The starting design is a 120-residue nanobody (VHH) modelled against a mostly helical surface of the bacteriocin immunity protein from Weissella ceti.

Target sequence: MKTEDVLTLIQESALGLDTKQYPNLAQIFITFYAEKDKNIQGALARLNYALGQYQWDNQFKGPDFISKIRLSIKQVQNVRHGVGMSAAMLPIWFGH

Starting nanobody: QVQLQESGGGLVQAGGSLRLSCAASGSTLSKRLTGWYRQAPGKQRELLASIFTKDIITYADSVKDRFTISRDNAKNTVYLQINSLKPEDTAVYYCNSELWRRGGGRFNYWGQGTQVTVSS

Predicted structure:
Amino acid sequence: MKTEDVLTLIQESALGLDTKQYPNLAQIFITFYAEKDKNIQGALARLNYALGQYQWDNQFKGPDFISKIRLSIKQVQNVRHGVGMSAAMLPIWFGH
Amino acid sequence: QVQLQESGGGLVQAGGSLRLSCAASGSTLSKRLTGWYRQAPGKQRELLASIFTKDIITYADSVKDRFTISRDNAKNTVYLQINSLKPEDTAVYYCNSELWRRGGGRFNYWGQGTQVTVSS
Repeated sequence: MKTEDVLTLIQESALGLDTKQYPNLAQIFITFYAEKDKNIQGALARLNYALGQYQWDNQFKGPDFISKIRLSIKQVQNVRHGVGMSAAMLPIWFGH
Repeated sequence: QVQLQESGGGLVQAGGSLRLSCAASGSTLSKRLTGWYRQAPGKQRELLASIFTKDIITYADSVKDRFTISRDNAKNTVYLQINSLKPEDTAVYYCNSELWRRGGGRFNYWGQGTQVTVSS
């Protein structure tokens, strides 16, 4: 999985988005496109976080592309640096 | 082959306005991310605004109150309205169009630029 494949998926997803039905997703894409040229890996990480927050806030309802984008970002970023300190804290976070 | 041609630059007094055009041939802009950039001598090229769809538009903080990006799909042209111009806006203005393809990488095209000169 390459960064280019993730960007293609994001591009296709954003092109097809019904922004009247999903205005918060449109804002998430706007933020990504504003940041990507400066720091693409940072923009991808923040996109993953924002989409995850959207899923939790919406009981995992929404367009199918959200999970696909998130998985693709994780594959690209996990290859780069593996499990970080945040993964060691995940059980506490899920537990409250 | 995608070709981009900027136009609409020129000499203008401070406080004035210009409308820049980026006309495309060889591909449609409606499915591409199109951005306006500028570069002054000795400075890095900076992104000013981008448009992907009518609802997915970005602006740099430095210009968001003065610049407006738009697209006319029938003319295959992206515009940048630049208002309240300052001498600091003097630069060559470029449009860029990019497309990402699965397994094929970034397809990124630049125009040759149009000069904007703002006199005090």

Residues are numbered sequentially along each chain, not by an antibody scheme. All structures and effects here are computational, with each outcome decided by a prediction rather than an assay.

The binder's CDR2 lies over a largely nonpolar patch. Its F52 touches target Q11, A14, L15 and Y33, its T53 touches L15, and its I56 and T58 together cover A14, F29, I30, Y33 and A34. Binder D55 hydrogen-bonds to T19 in a target loop. From CDR1, K31 meets target L15 and L33 meets target Y33.

In CDR3, W100 lies along target E4, L7 and T8, with a backbone hydrogen bond to Q11, and R102 forms a salt bridge with target E12. Binder E98 pairs with target K36 but sits near the like-charged D37, which hydrogen-bonds to the binder's framework Y37. Each variant is built on and compared with the incumbent, the best design up to that point.

## Variant 1

Computed against the incumbent, R to F at position 102 is positive for binding. The arginine's salt bridge with target E12 is gone, and the phenyl ring instead lies against target D5, T8 and L9. Close contact with this stretch of helix is probably worth more than an ion pair that competes with water. The replacement is carried forward.

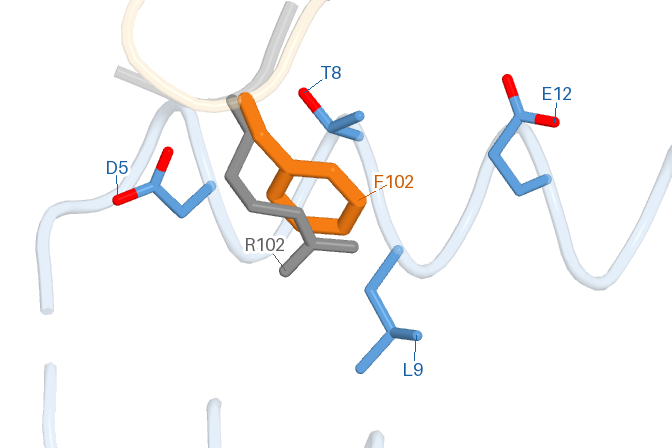
R to F at position 102 beside target D5, T8, L9 and E12, with the old side chain gray, the new one orange and target residues blue. In every panel, a dashed line is a polar contact in that particular model; a bond that most other predictions lack is treated as absent in the text.

## Variant 2

Combining S to D at position 30, L to N at 33, F to Y at 52 and R to F at 101 is predicted to be very harmful to binding. The variant has no reliable pose, so its contacts are unknown. Binder L33 and F52 both touch target Y33 in the incumbent, and making them more polar may spoil that patch, but no single replacement can be blamed. None is kept.

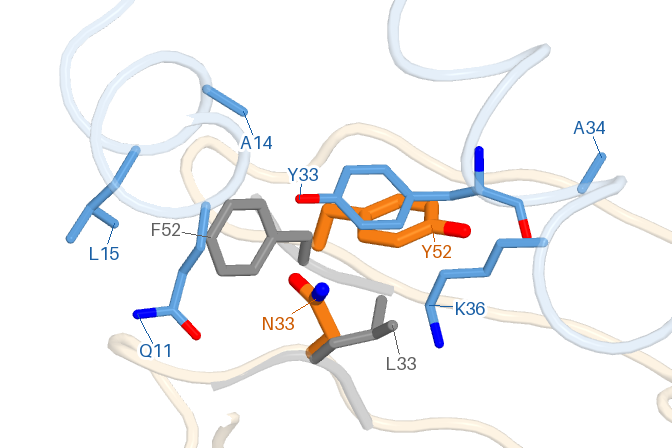
F to Y at position 52 and L to N at 33, laid onto the earlier design's pose, with target Q11, A14, L15, Y33, A34 and K36.

## Variant 3

Between the incumbent and a variant with S to Q at position 30, K to Y at 31, E to D at 98 and R to L at 101, the better predicted binder is the incumbent, by far. Again the model cannot place the nanobody with confidence. The shorter aspartate might fail to reach target K36, and the neighborhood of target L15 changes too, but these possibilities cannot be separated. The set is discarded.

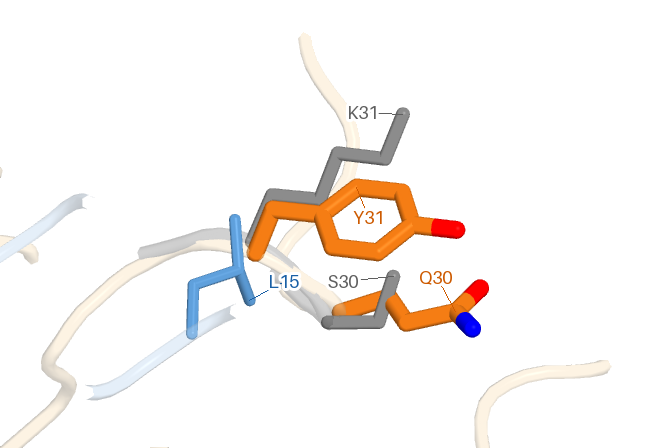
K to Y at position 31 and S to Q at 30, laid onto the earlier design's pose, with target L15.

## Variant 4

With F to L at position 52, the predicted affinity for the target rises. Leucine keeps the contacts with target A14, L15 and Y33 and gives up the one with Q11. Nearby, binder T53 rests against target L15 while binder K31 eases away from it. A smaller side chain that is still hydrophobic seems to fit this spot better than a rigid ring. This variant becomes the incumbent.

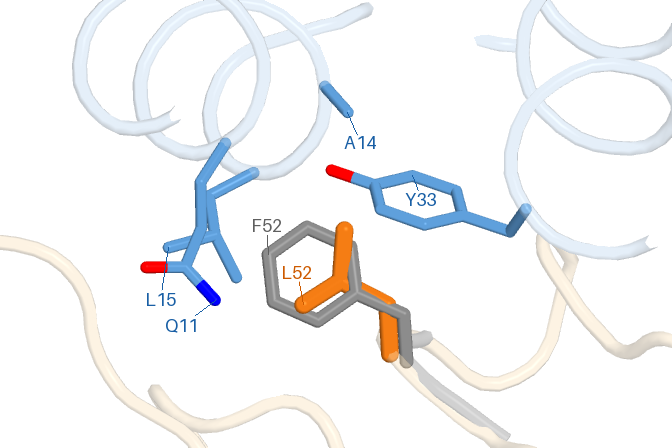
F to L at position 52, with target Q11, A14, L15 and Y33.

## Variant 5

Given I to P at position 56, the binder is predicted to underperform the incumbent severely, and no dependable pose emerges. The isoleucine spans target A14, F29, I30 and Y33. Proline has less reach and restricts the backbone, so it may both vacate that patch and distort CDR2. Isoleucine stays.

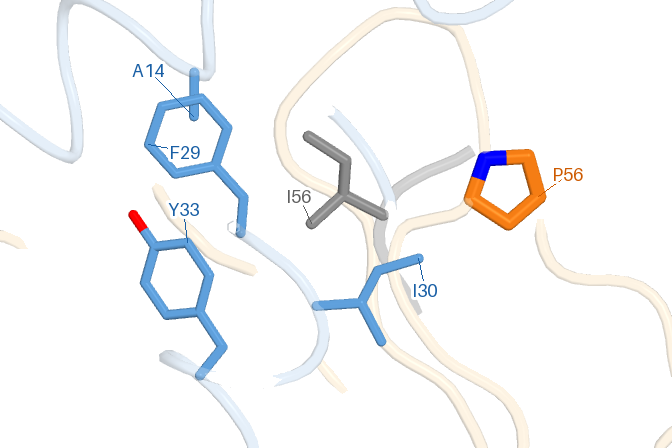
I to P at position 56, with target A14, F29, I30 and Y33.

## Variant 6

Taken together, T to V at position 34, F to S at 102, G to E at 104 and N to D at 108 are computed to be flat for binding. Binder positions 34 and 108 make no lasting contact before or after, and the new glutamate only grazes target E4. Serine trades the ring's contacts for a hydrogen bond to target D5 and a backbone hydrogen bond to T8. Polar contacts with this helix may therefore substitute for the ring, although the other replacements could mask a cost. The incumbent is unchanged.

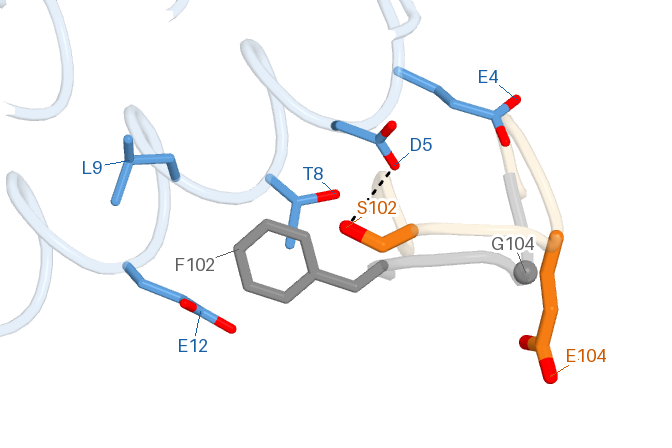
F to S at position 102 and G to E at 104, with target E4, D5, T8, L9 and E12.

## Variant 7

For predicted binding, I to L at position 56 is inconsequential. Leucine keeps target A14 and I30 and picks up A26 in place of F29 and Y33, while binder T53 slips off target L15. The patch appears to accept either shape of a medium aliphatic side chain. With nothing gained, isoleucine remains.

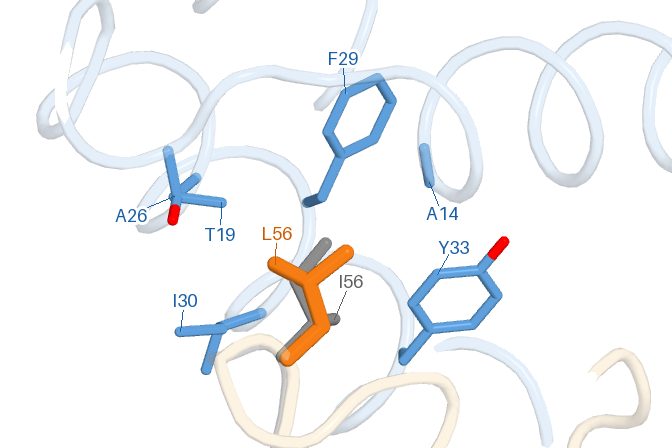
I to L at position 56, with target A14, T19, A26, F29, I30 and Y33.

## Variant 8

Of the incumbent and the variant with T to K at position 58, the incumbent is expected to bind much better. Threonine touches target I30, Y33 and A34, whereas lysine retains only A34. A long, charged side chain probably cannot settle into this nonpolar site, where its amine would lose water without gaining a partner. The replacement is dropped.

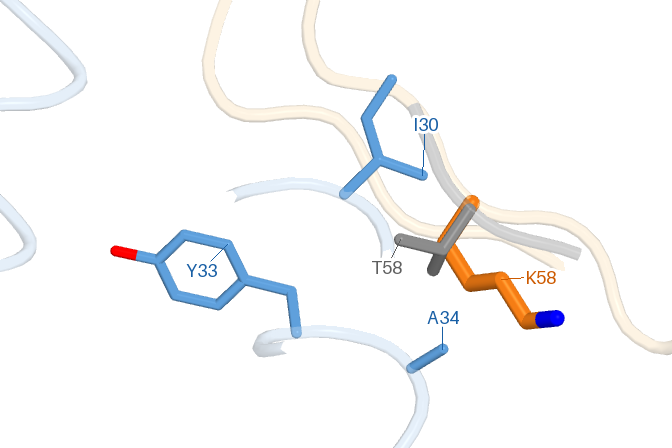
T to K at position 58, with target I30, Y33 and A34.

## Variant 9

With L to S at position 52, predicted affinity falls sharply, and the model no longer settles on a binding mode. Serine is likely too small and polar to cover target A14, L15 and Y33. Read alongside variant 4, this suggests that the position benefits from some trimming but still needs hydrophobic bulk. Leucine is retained.

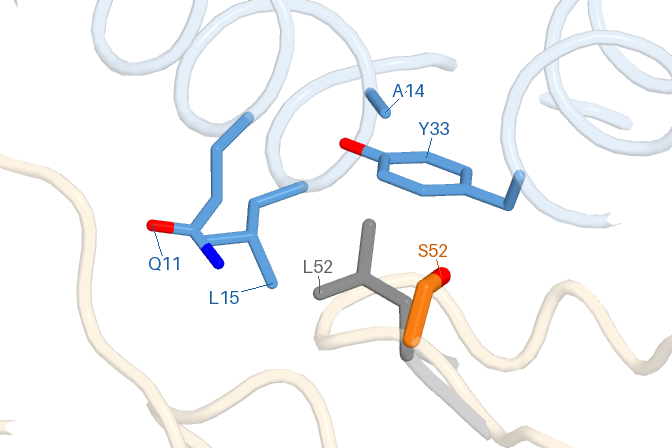
L to S at position 52, laid onto the earlier design's pose, with target Q11, A14, L15 and Y33.

## Variant 10

Carrying I to F at position 56 and F to N at 102, the binder falls far short of the incumbent in the prediction. The new ring keeps target A14 and F29 but moves from I30 and Y33 toward L17, T19 and A26. Asparagine makes only a backbone hydrogen bond to target T8.

Other contacts shift as well. Binder L52 trades target A14 for Q11, binder T53 leaves L15, and binder W100 loses its hydrogen bond to Q11, while framework Y37 leans on target D37. An oversized ring could be displacing the interface, but the asparagine may share responsibility. Neither is kept.

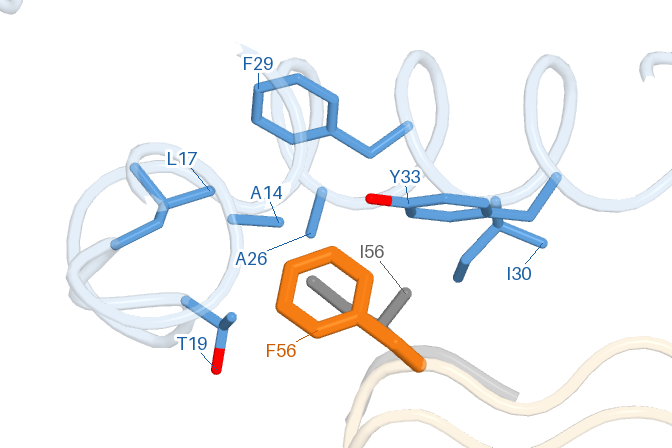
I to F at position 56, with target A14, L17, T19, A26, F29, I30 and Y33.

## Variant 11

Relative to the incumbent, T to M at position 53 is computed to be negative for binding. Methionine touches target L15 just as threonine does, and binder L52 adds a contact with target Q11. The contacts do not explain the decline, though a long, flexible side chain may cost more to hold in place. Threonine stays.

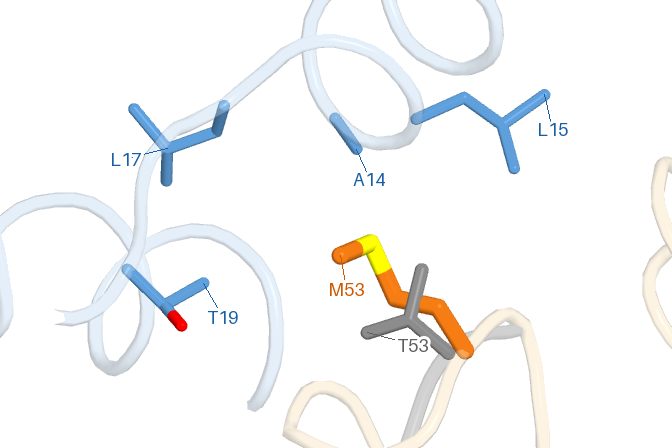
T to M at position 53, with target A14, L15, L17 and T19.

## Variant 12

Pairing K to R at position 31 with T to I at 58 is predicted to be beneficial. Where lysine merely brushes target L15, arginine lies against it and forms a salt bridge with E12, the target residue released in variant 1. Isoleucine meets the same target I30, Y33 and A34 as threonine, with a wholly nonpolar surface. Either replacement could account for the gain, and both are carried forward.

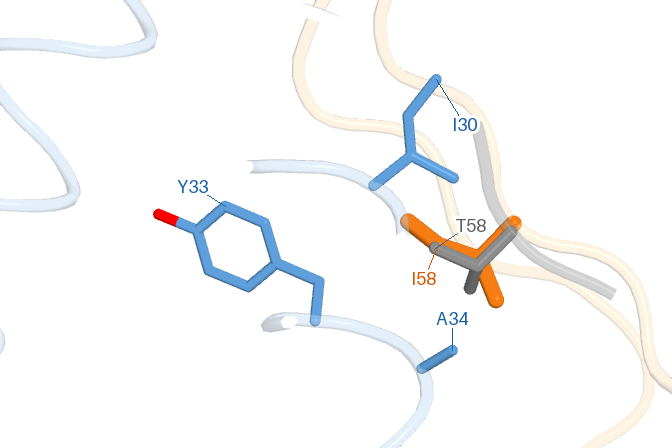
T to I at position 58, with target I30, Y33 and A34.

## Variant 13

Between the incumbent and the variant with T to D at position 53, the prediction strongly prefers the incumbent. Aspartate all but loses contact with target L15. New contacts from binder L52 to target Q11 and from the backbone of binder W100 to target T8 do not compensate. A carboxylate is probably costly to desolvate beside a leucine, and the replacement is discarded.

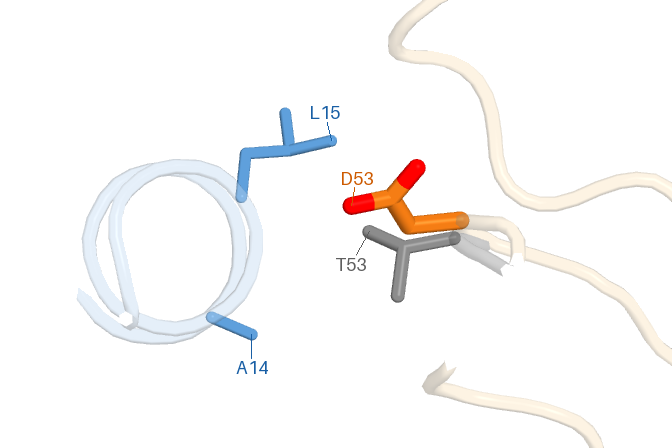
T to D at position 53, with target A14 and L15.

## Variant 14

With D to S at position 55, W to A at 100, R to N at 101 and F to Y at 102, the computed affinity falls. Serine preserves the hydrogen bond to target T19, and asparagine the backbone bond to T8. Tyrosine keeps target T8, leaves D5 and L9, and hydrogen-bonds to E12. Alanine touches only T8, losing target E4, L7 and the bond to Q11, although binder R31 and L52 now reach Q11. Removal of the large ring at position 100 is a plausible cause, but it is not tested alone. The incumbent stands.

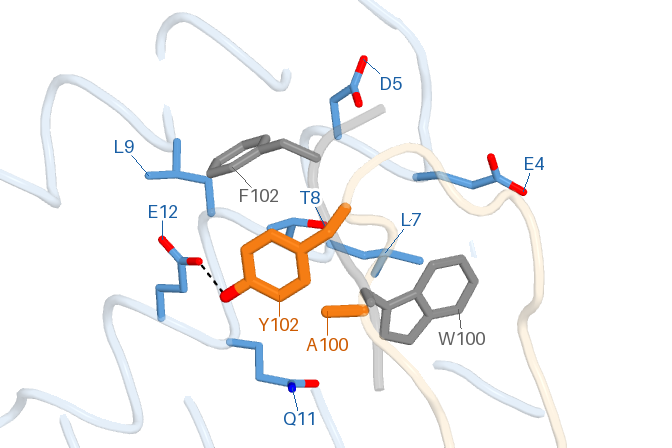
W to A at position 100 and F to Y at 102, with target E4, D5, L7, T8, L9, Q11 and E12.

## Variant 15

Bearing R to Y at position 31 and I to L at 58, the binder is expected to underperform the incumbent. Tyrosine still touches target L15 but cannot form the salt bridge with E12. Leucine holds target Y33 and A34 but loses I30, which the beta-branched threonine and isoleucine both reach in earlier designs. Either loss could matter, and neither replacement is kept.

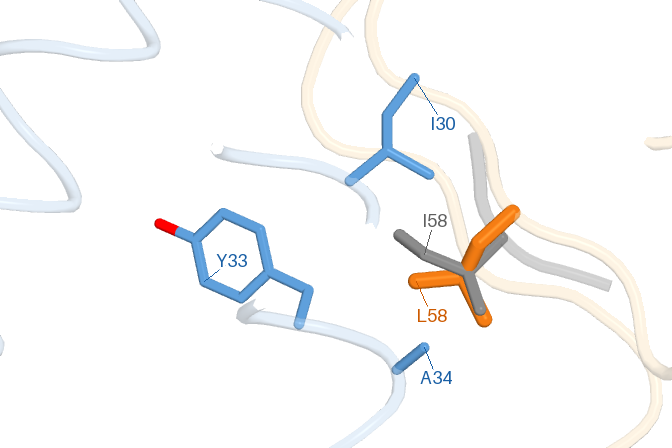
I to L at position 58, with target I30, Y33 and A34.

## Variant 16

As a group, R to H at position 32, K to P at 54, W to Y at 100 and F to L at 107 are computed to be positive for binding. Tyrosine reproduces the tryptophan's contacts with target E4, L7 and T8 and its backbone hydrogen bond to Q11. The other positions have no persistent contact with the target in either design, so contacts leave the gain unexplained. Proline might stiffen CDR2, or the smaller ring might sit more easily, but neither idea is tested separately. The whole set is carried forward.

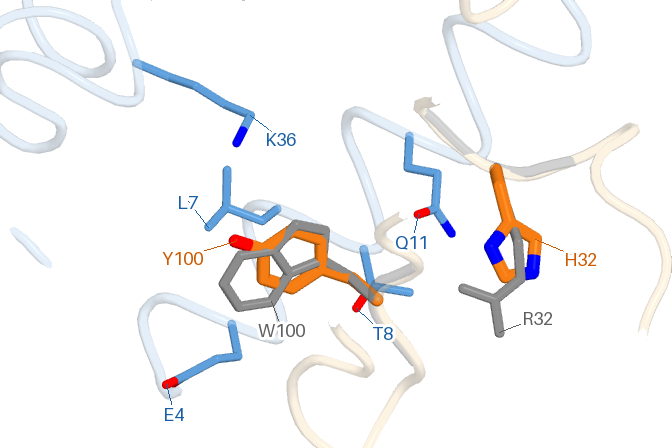
W to Y at position 100 and R to H at 32, with target E4, L7, T8, Q11 and K36.

## Variant 17

The combination of R to K at position 31 and I to T at 56 is predicted to be harmful. Lysine touches target L15 but, despite its charge, makes no salt bridge with E12. Threonine only skims target I30 and Y33, where isoleucine rests against A14, F29 and I30. Both the ion pair and the hydrophobic cover suffer, and their shares of the loss are unknown. The incumbent is retained.

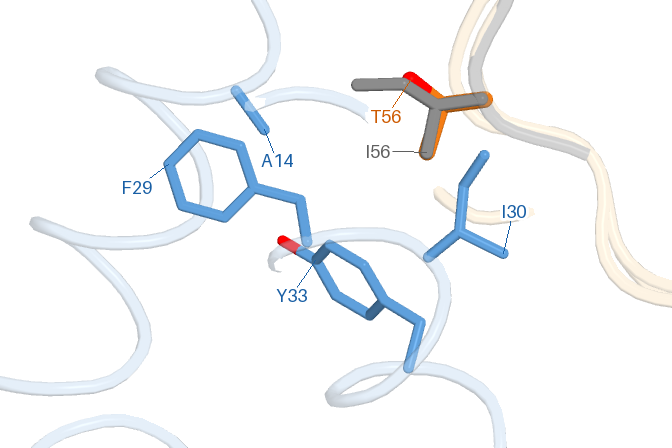
I to T at position 56, with target A14, F29, I30 and Y33.

## The resulting design

The best design overall is variant 16, which has a confidently modelled interface and is predicted to bind far better than the start. It accumulates the replacements of variants 1, 4, 12 and 16, giving the binder R31, H32, L52, P54, I58, Y100, F102 and L107.

Final nanobody: QVQLQESGGGLVQAGGSLRLSCAASGSTLSRHLTGWYRQAPGKQRELLASILTPDIIIYADSVKDRFTISRDNAKNTVYLQINSLKPEDTAVYYCNSELYRFGGGRLNYWGQGTQVTVSS

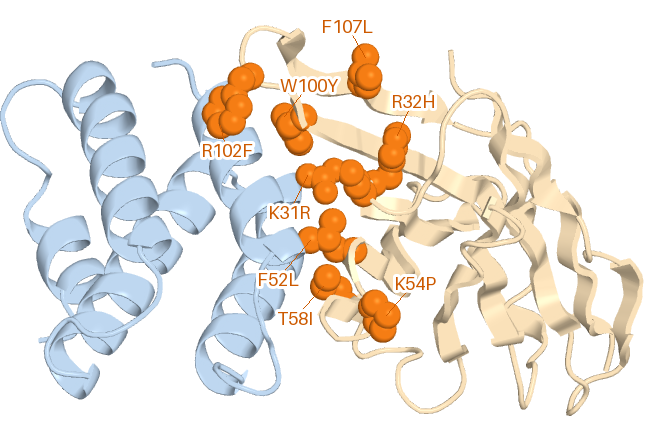
The whole final complex, with the target pale blue, the binder pale orange and the side chains that differ from the start as orange spheres.

## What the predictions favor

The predictions favor medium aliphatic side chains over the target patch formed by A14, L15, F29, I30, Y33 and A34. That means leucine at binder position 52, isoleucine or leucine at 56, and a beta-branched residue at 58, where isoleucine has support only as part of a pair. Threonine is the best of the residues tried at 53. Around this core, the best model has binder L33 against target Y33, binder D55 bonded to target T19 and binder E98 paired with target K36.

Along the target's first helix, the favored designs have arginine at binder position 31, reaching both E12 and L15, and an aromatic ring at 100 over E4, L7 and T8. At 102, phenylalanine is preferred to arginine, although serine is tolerated in one combination.

The clearest things to avoid, according to the predictions, are charge against the nonpolar patch (aspartate at binder position 53, lysine at 58), serine at 52, methionine at 53 and proline at 56. Phenylalanine or threonine at 56 and alanine at 100 are also suspect, but appear only alongside other replacements.